# A minibinder against an anti-sigma factor

The target is an anti-sigma factor from Enterobacterales, possibly a single domain of it.

Target sequence: LPLKKPLRQSRPYLGWMVAAGLAAVTVVTWYSTRTPELAPLMVLNDAQQHGQWIVSADSRRQYLSITPLRPNAVAAQNSLQLWLIPAGKAPISLGLLQRDIPTHVALRNNTLTPDAMIAISLEPEGGSPTGQPTGPVLYSGKI

Starting binder: SFDSLLPLVVFPLLYSYYKKYKAAGDSGLASRIARLMEKGSKADSKEEFESFYSDAEALHKEVQ

The predicted pose of the binder on its target:
């Protein structure tokens, strides 16, 4: 029985390691860069009950997307601010909205409960100076 | 649902009073309104929020 090992056998092993490494990198990169799927959750209405915004959320309700249904004319000195209002609690700021494109927000430690409301108020440029609404609520909806 | 709408009216109203009395130089009343707004923002139960609304109503009546 021959005692020497052919060097040729290490070539298939090396090729498989490179292929496995590339596959692993591809999978990790794909998972690391993919965006959550968002599905419509609710509509935010104006005072006349016309839908003006769609709120979408991922399946775990940790991320929201707030999409305008119509163009909004808001003066340059003002901002639209998004609020979560849990039942029996003070409003929590979810940040400022972009006028013409979807705004993405993370809920972080906040929970979308069945009794909560989402609202959009008109605020000074840069948002509420107090951390609570200071201007009129233009749009709202109940989860 | 009306329970969720009330802070959206009360907080802007208190802020408008705060600005009014701060501009008028009534630092005592302005400070009371600021503390009331802070109390409301920190309310973490139905009872605390009801106390906030009661105080806000009393302030509203006082400044009429």

All structures here are generated by a model, and all effects on binding are predicted from them rather than measured.

## Helix 3 and the preceding loop

The first candidate carries p.Phe49Met in binder helix 3, where phenylalanine rests against the target loop of Gly88, Lys89 and Ala90. With this mutation introduced, predicted affinity rises. Methionine touches the same residues, so its flexible chain may simply follow the loop better than a rigid ring. Met49 enters the working design, the best binder so far.

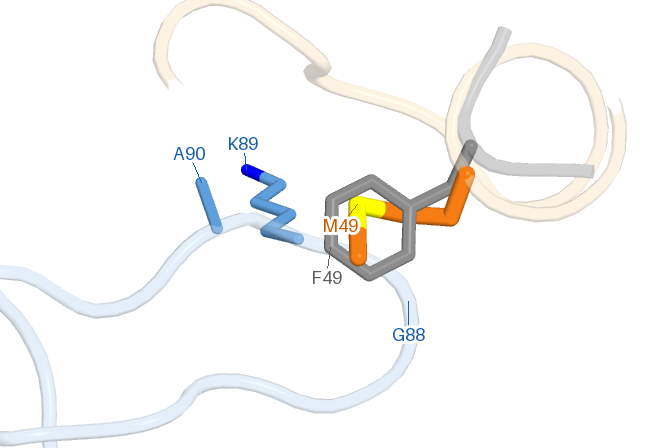
The site of p.Phe49Met, with the old side chain gray, the new one orange, and target Gly88, Lys89 and Ala90 blue. These views use one predicted model apiece and draw its polar contacts as dashes; the text counts only contacts that most of the models share.

In the binder loop nearby, p.Asp44Gln replaces an aspartate that forms a salt bridge with target Lys89. The predicted outcome is a loss of affinity. Neutral glutamine only grazes target Gly88 and Lys89, and the missing charge pair is the likely cost. Asp44 stays.

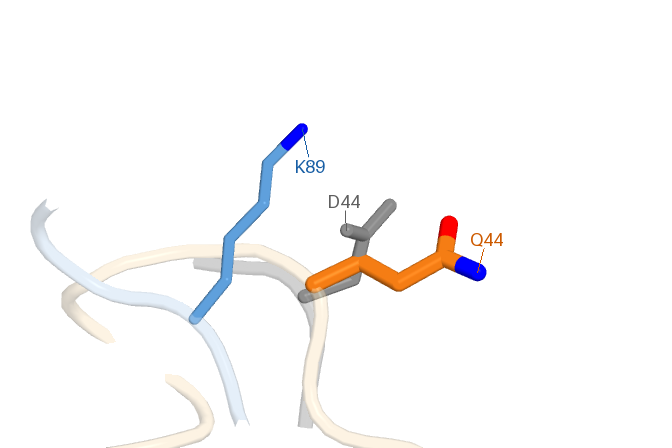
The site of p.Asp44Gln beside target Lys89.

## Helix 1 and its surroundings

In helix 1, p.Tyr15Trp enlarges a ring that lies against target loop residues Pro129, Thr130 and Thr134. Against the working design, the candidate is computed to bind better. Tryptophan keeps the same partners, perhaps covering them more fully with its broader face, and is carried forward.

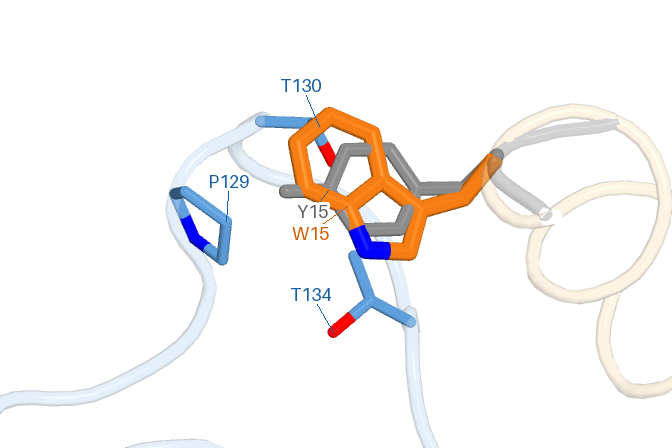
The site of p.Tyr15Trp with target Pro129, Thr130 and Thr134.

The next candidate combines p.Ser1Asp, p.Leu8His, p.Asp44Thr and p.Lys46Met. Leu8 sits against target Ile85, Ala119 and Val137. The others make only glancing target contacts in this model: Ser1 with Met117 and Lys142, Asp44 with Gly88 and Lys89, and Lys46 with Gly88. With these mutations introduced, predicted affinity falls steeply, and none is kept. No reliable binding arrangement emerges. Polar histidine on a nonpolar patch is a plausible cause, though the effects cannot be separated.

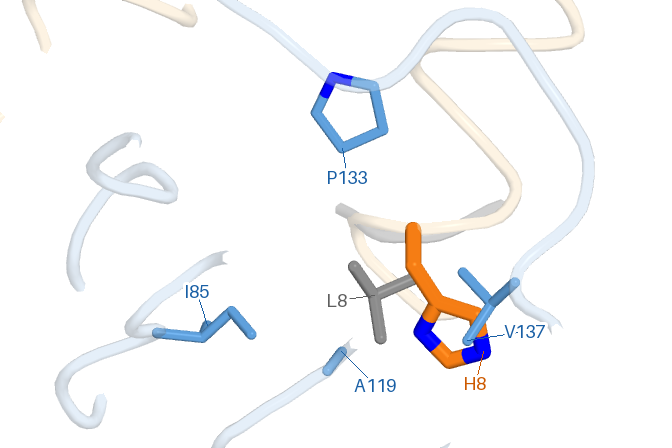
The p.Leu8His mutation, overlaid on the earlier design's pose, with target Ile85, Ala119, Pro133 and Val137.

Another candidate joins p.Leu8Phe, p.Val9Ile, p.Trp15Tyr and p.Ser41Gly. Beforehand, Leu8 meets target Ile85, Ala119 and Val137, Val9 has no lasting partner, Trp15 covers the target's Pro129 loop, and Ser41 in helix 2 touches target Gln132. The predicted outcome is a gain of affinity, and all four mutations pass into the working design.

Phe8 retains leucine's partners and also reaches target Trp83, Pro91, Ser121 and Pro133. Ile9 makes no steady contact, Tyr15 keeps the same loop contacts, and Gly41 skims target Ala90 and Gln132. Elsewhere, binder Phe11 trades target Pro91 for Pro133, and binder Met49 leaves target Gly88. The phenyl ring's wider reach probably contributes, but this candidate does not isolate it.

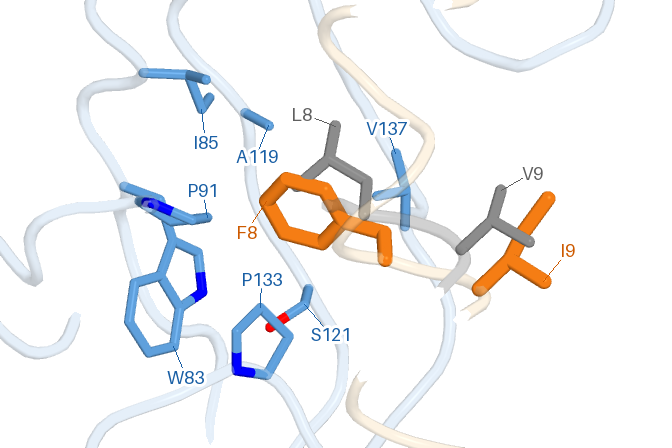
The sites of p.Leu8Phe and p.Val9Ile with target Trp83, Ile85, Pro91, Ala119, Ser121, Pro133 and Val137.

The mutation p.Phe11Ser removes a helix 1 ring that leans on target Gln132 and Pro133. Compared with the working design, modelled binding is far worse. Serine reaches only Pro133, suggesting that a small polar group cannot replace the ring's packing surface. Phe11 stays.

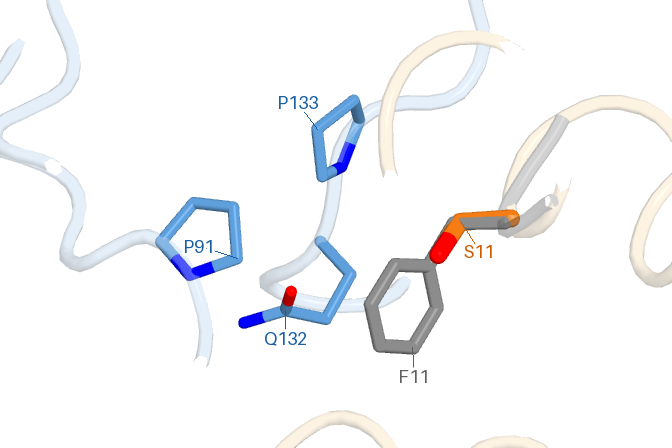
The site of p.Phe11Ser with target Pro91, Gln132 and Pro133.

Next come p.Ser1Thr, p.Pro12Leu, p.Asp44Glu and p.Met49Phe together. Ser1 hardly engages the target, Pro12 fits against target Pro133 and Thr134, Asp44 pairs with target Lys89, and Met49 lies on target Lys89 and Ala90. With these introduced, expected affinity drops sharply, and the set is discarded. The binder cannot be placed with confidence. Replacing proline could reshape helix 1, and p.Met49Phe undoes an earlier gain, but neither can be singled out.

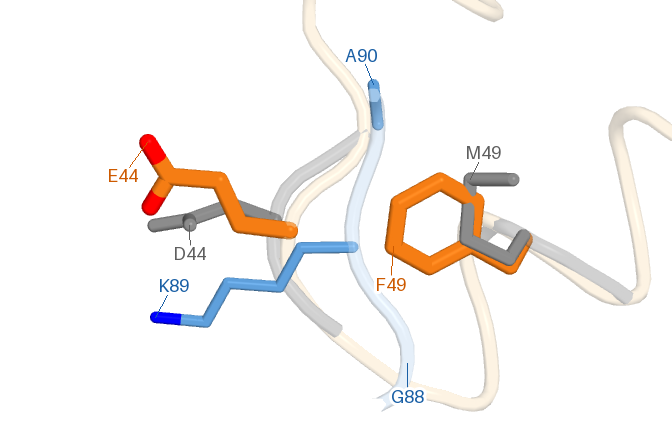
The p.Met49Phe and p.Asp44Glu mutations, overlaid on the earlier design's pose, with target Gly88, Lys89 and Ala90.

A further candidate carries p.Ser1Asn, p.Ser4Thr, p.Phe8Leu and p.Ala43Phe. Ser1 is peripheral, Ser4 touches target Met117, Phe8 occupies the patch around target Ile85, and Ala43 shares a backbone hydrogen bond with target Ala90. The predicted outcome is a large loss of affinity, so the working design stands.

Asn1 remains peripheral, Thr4 shifts to target Ile85 and Ala87, and Leu8 reaches only target Ile85, Ala119 and Val137. Phe43 keeps the hydrogen bond and spreads over target Gly88 to Ala90, while binder Met49 loses its hold there. Binder Phe11 returns from target Pro133 to Pro91. Poorer packing at positions 8 and 49 may outweigh the added contacts.

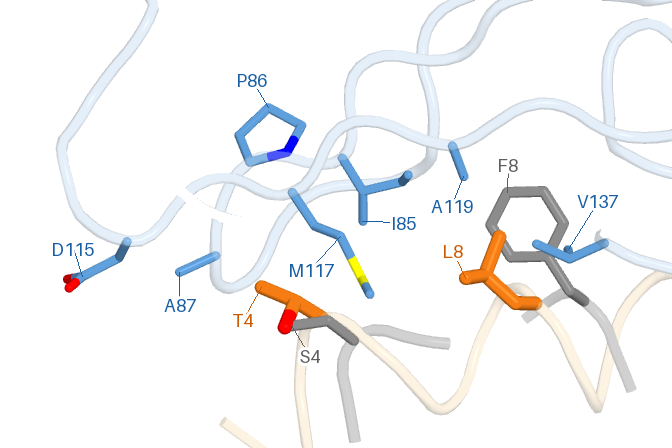
The sites of p.Phe8Leu and p.Ser4Thr with target residues including Ile85, Ala87, Met117, Ala119 and Val137.

The combination of p.Phe8Tyr, p.Phe11Met, p.Tyr15Phe and p.Met49Leu alters side chains that pack around target Ile85, Gln132, Pro129 and Lys89, respectively. Against the working design, it is computed to be far worse and is set aside. No dependable structure is available to explain why, but changes that look conservative are evidently not always tolerated.

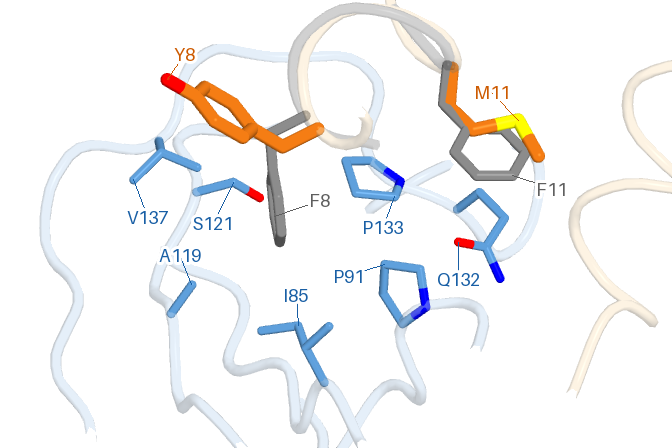
The p.Phe8Tyr and p.Phe11Met mutations, overlaid on the earlier design's pose, with target residues including Ile85, Pro91, Gln132 and Pro133.

## Helix 2, the loop and position 8

In helix 2, p.Gly40Tyr adds a large ring where glycine just brushes target Ala90. With it introduced, predicted affinity falls greatly, and Gly40 stays. Tyrosine makes no closer contact, and the salt bridge from binder Asp44 to target Lys89 disappears. The added bulk may disturb the neighbouring binder loop.

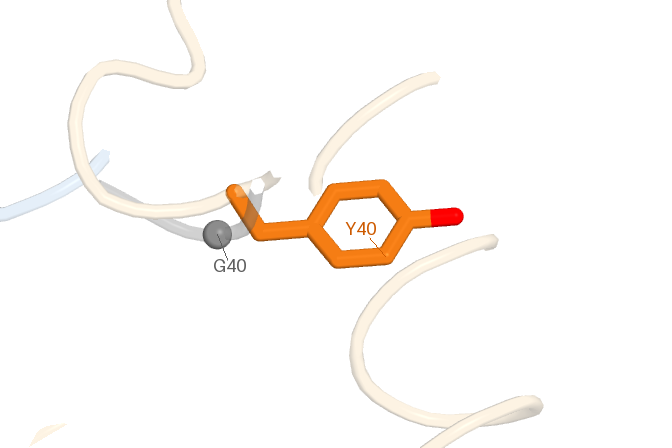
The site of p.Gly40Tyr, with no target residue near enough to be drawn.

Back in helix 1, p.Phe8Trp enlarges the ring that contacts target Trp83, Ile85, Pro91, Ala119, Ser121, Pro133 and Val137. The prediction is a large loss of affinity, and Phe8 is retained. The binder's placement becomes uncertain, possibly because the indole is too large for this pocket.

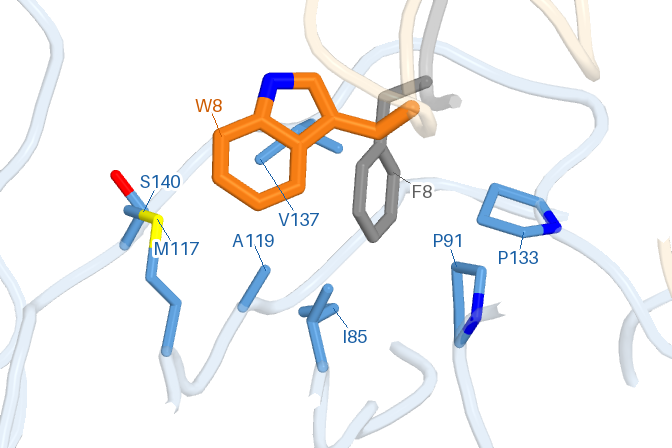
The site of p.Phe8Trp with target residues including Ile85, Pro91, Ala119 and Val137.

The mutation p.Asp44Trp replaces the loop residue that both lies against target Lys89 and pairs with its charge. Relative to the working design, modelled binding is far worse, so Asp44 remains. Tryptophan still touches the lysine but cannot form a salt bridge. As with glutamine, the lost charge seems to matter.

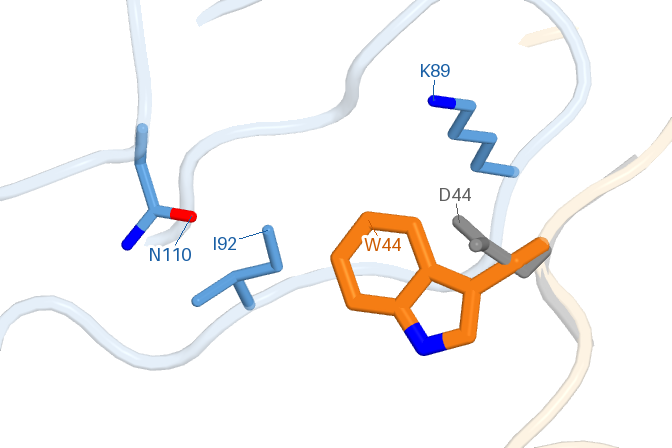
The site of p.Asp44Trp with target Lys89, Ile92 and Asn110.

## Helix 1 against the target's strands

On its own, p.Phe8His exchanges the phenyl ring beside target Trp83, Ile85 and Ala119 for an imidazole. With this mutation introduced, computed affinity falls a long way, and the candidate is dropped. No trustworthy pose results. A smaller, polar ring probably fills the pocket less well and costs more to remove from water.

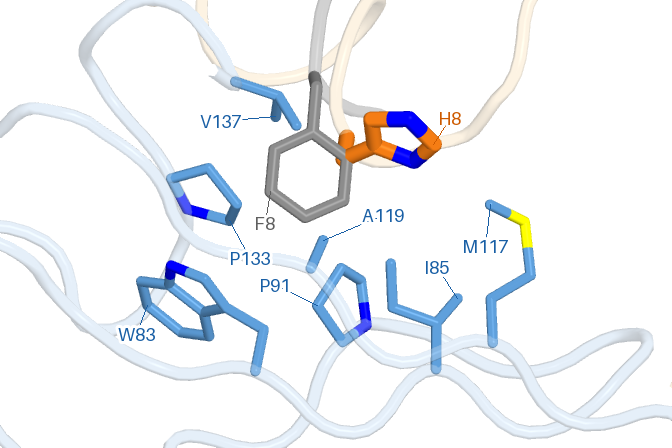
The site of p.Phe8His with target residues including Trp83, Ile85, Ala119 and Val137.

The mutation p.Phe8Tyr adds just a hydroxyl to the ring in that same pocket. The predicted outcome is a large loss of affinity, and Phe8 stays. Tyr8 contacts only target Ile85, Met117 and Val137, while binder Ser4 and Leu5 lose Met117. New contacts from binder Phe11, Pro12 and Met49 to target Pro91, Gly135 and Gly88, respectively, do not compensate. The hydroxyl may lack room or a hydrogen-bonding partner, forcing the ring aside.

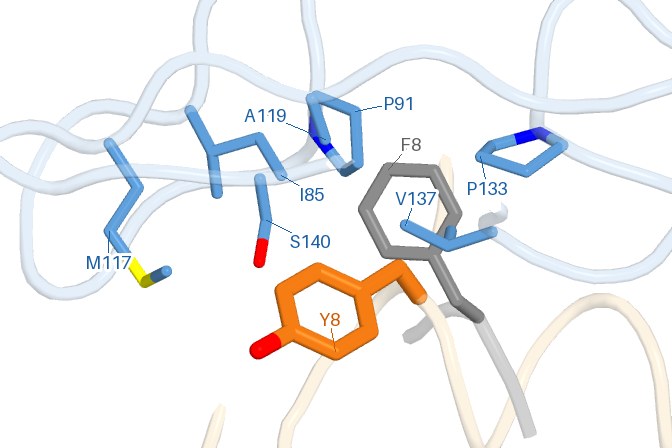
The site of p.Phe8Tyr with target residues including Ile85, Met117 and Val137.

Another candidate groups p.Ser4Gly, p.Phe8Trp, p.Phe11Tyr and p.Met49Phe. On the target, Ser4 meets Met117, Phe8 the pocket, Phe11 Gln132 and Pro133, and Met49 Lys89 and Ala90. Against the working design, predicted binding is far worse, and nothing is carried forward. The geometry is too uncertain to read, although Trp8 and Phe49 are each disfavoured in earlier single comparisons.

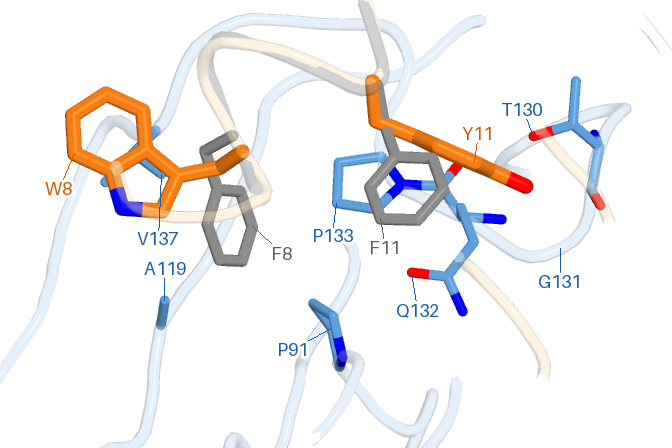
The p.Phe8Trp and p.Phe11Tyr mutations, overlaid on the earlier design's pose, with target residues including Pro91, Ala119, Gln132 and Pro133.

The mutation p.Phe8Asp puts a short acidic side chain where the ring meets target Ile85, Ala119, Val137 and their neighbours. With it introduced, expected affinity falls sharply, and it is not kept. The model finds no convincing placement. Aspartate would presumably sacrifice packing while burying an unpaired charge.

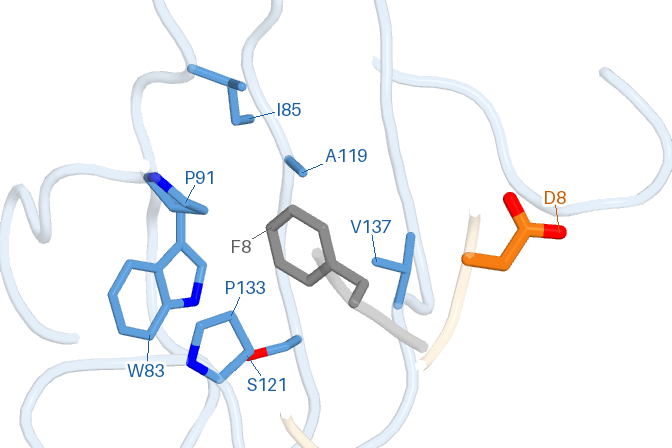
The p.Phe8Asp mutation, overlaid on the earlier design's pose, with target residues including Trp83, Ile85, Ala119 and Val137.

## The whole interface

The best design overall carries p.Leu8Phe, p.Val9Ile, p.Ser41Gly and p.Phe49Met. It is predicted to bind far better than the starting binder, through a confidently modelled interface.

Final binder: SFDSLLPFIVFPLLYSYYKKYKAAGDSGLASRIARLMEKGGKADSKEEMESFYSDAEALHKEVQ

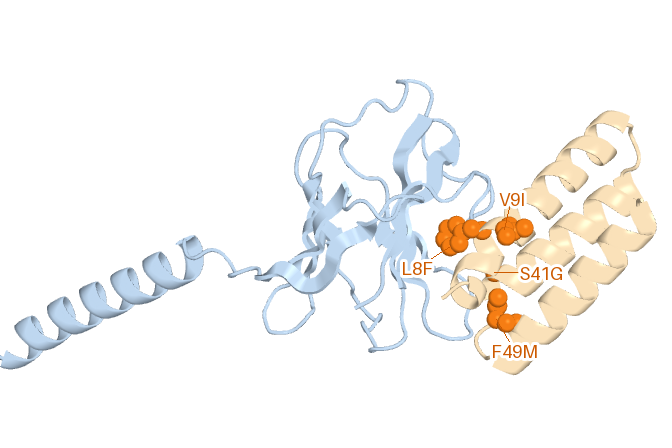
The final complex, with the target pale blue, the binder pale orange, and side chains that differ from the start as orange spheres.

The predictions favour an interface centred on binder Phe8, whose nonpolar ring fits between the target's strands and loops. Along the same helix, they favour a large hydrophobic residue such as Phe11 against target Gln132 and Pro133, and an aromatic residue at position 15. The best design has tyrosine there, although tryptophan fares better in the one direct comparison. Binder Ser4, Leu5, Pro7 and Pro12 extend the packing, but none is tested alone.

At the target's Gly88 to Ala90 loop, the predictions favour a negative Asp44 opposite target Lys89 and a flexible Met49, alongside backbone hydrogen bonds from binder Ala43 to target Ala90 and binder Lys46 to target Gly88. They argue against removing the binder's charge at position 44, adding a bulky ring at 40, shrinking 11 to serine, or making position 8 larger, more polar or charged.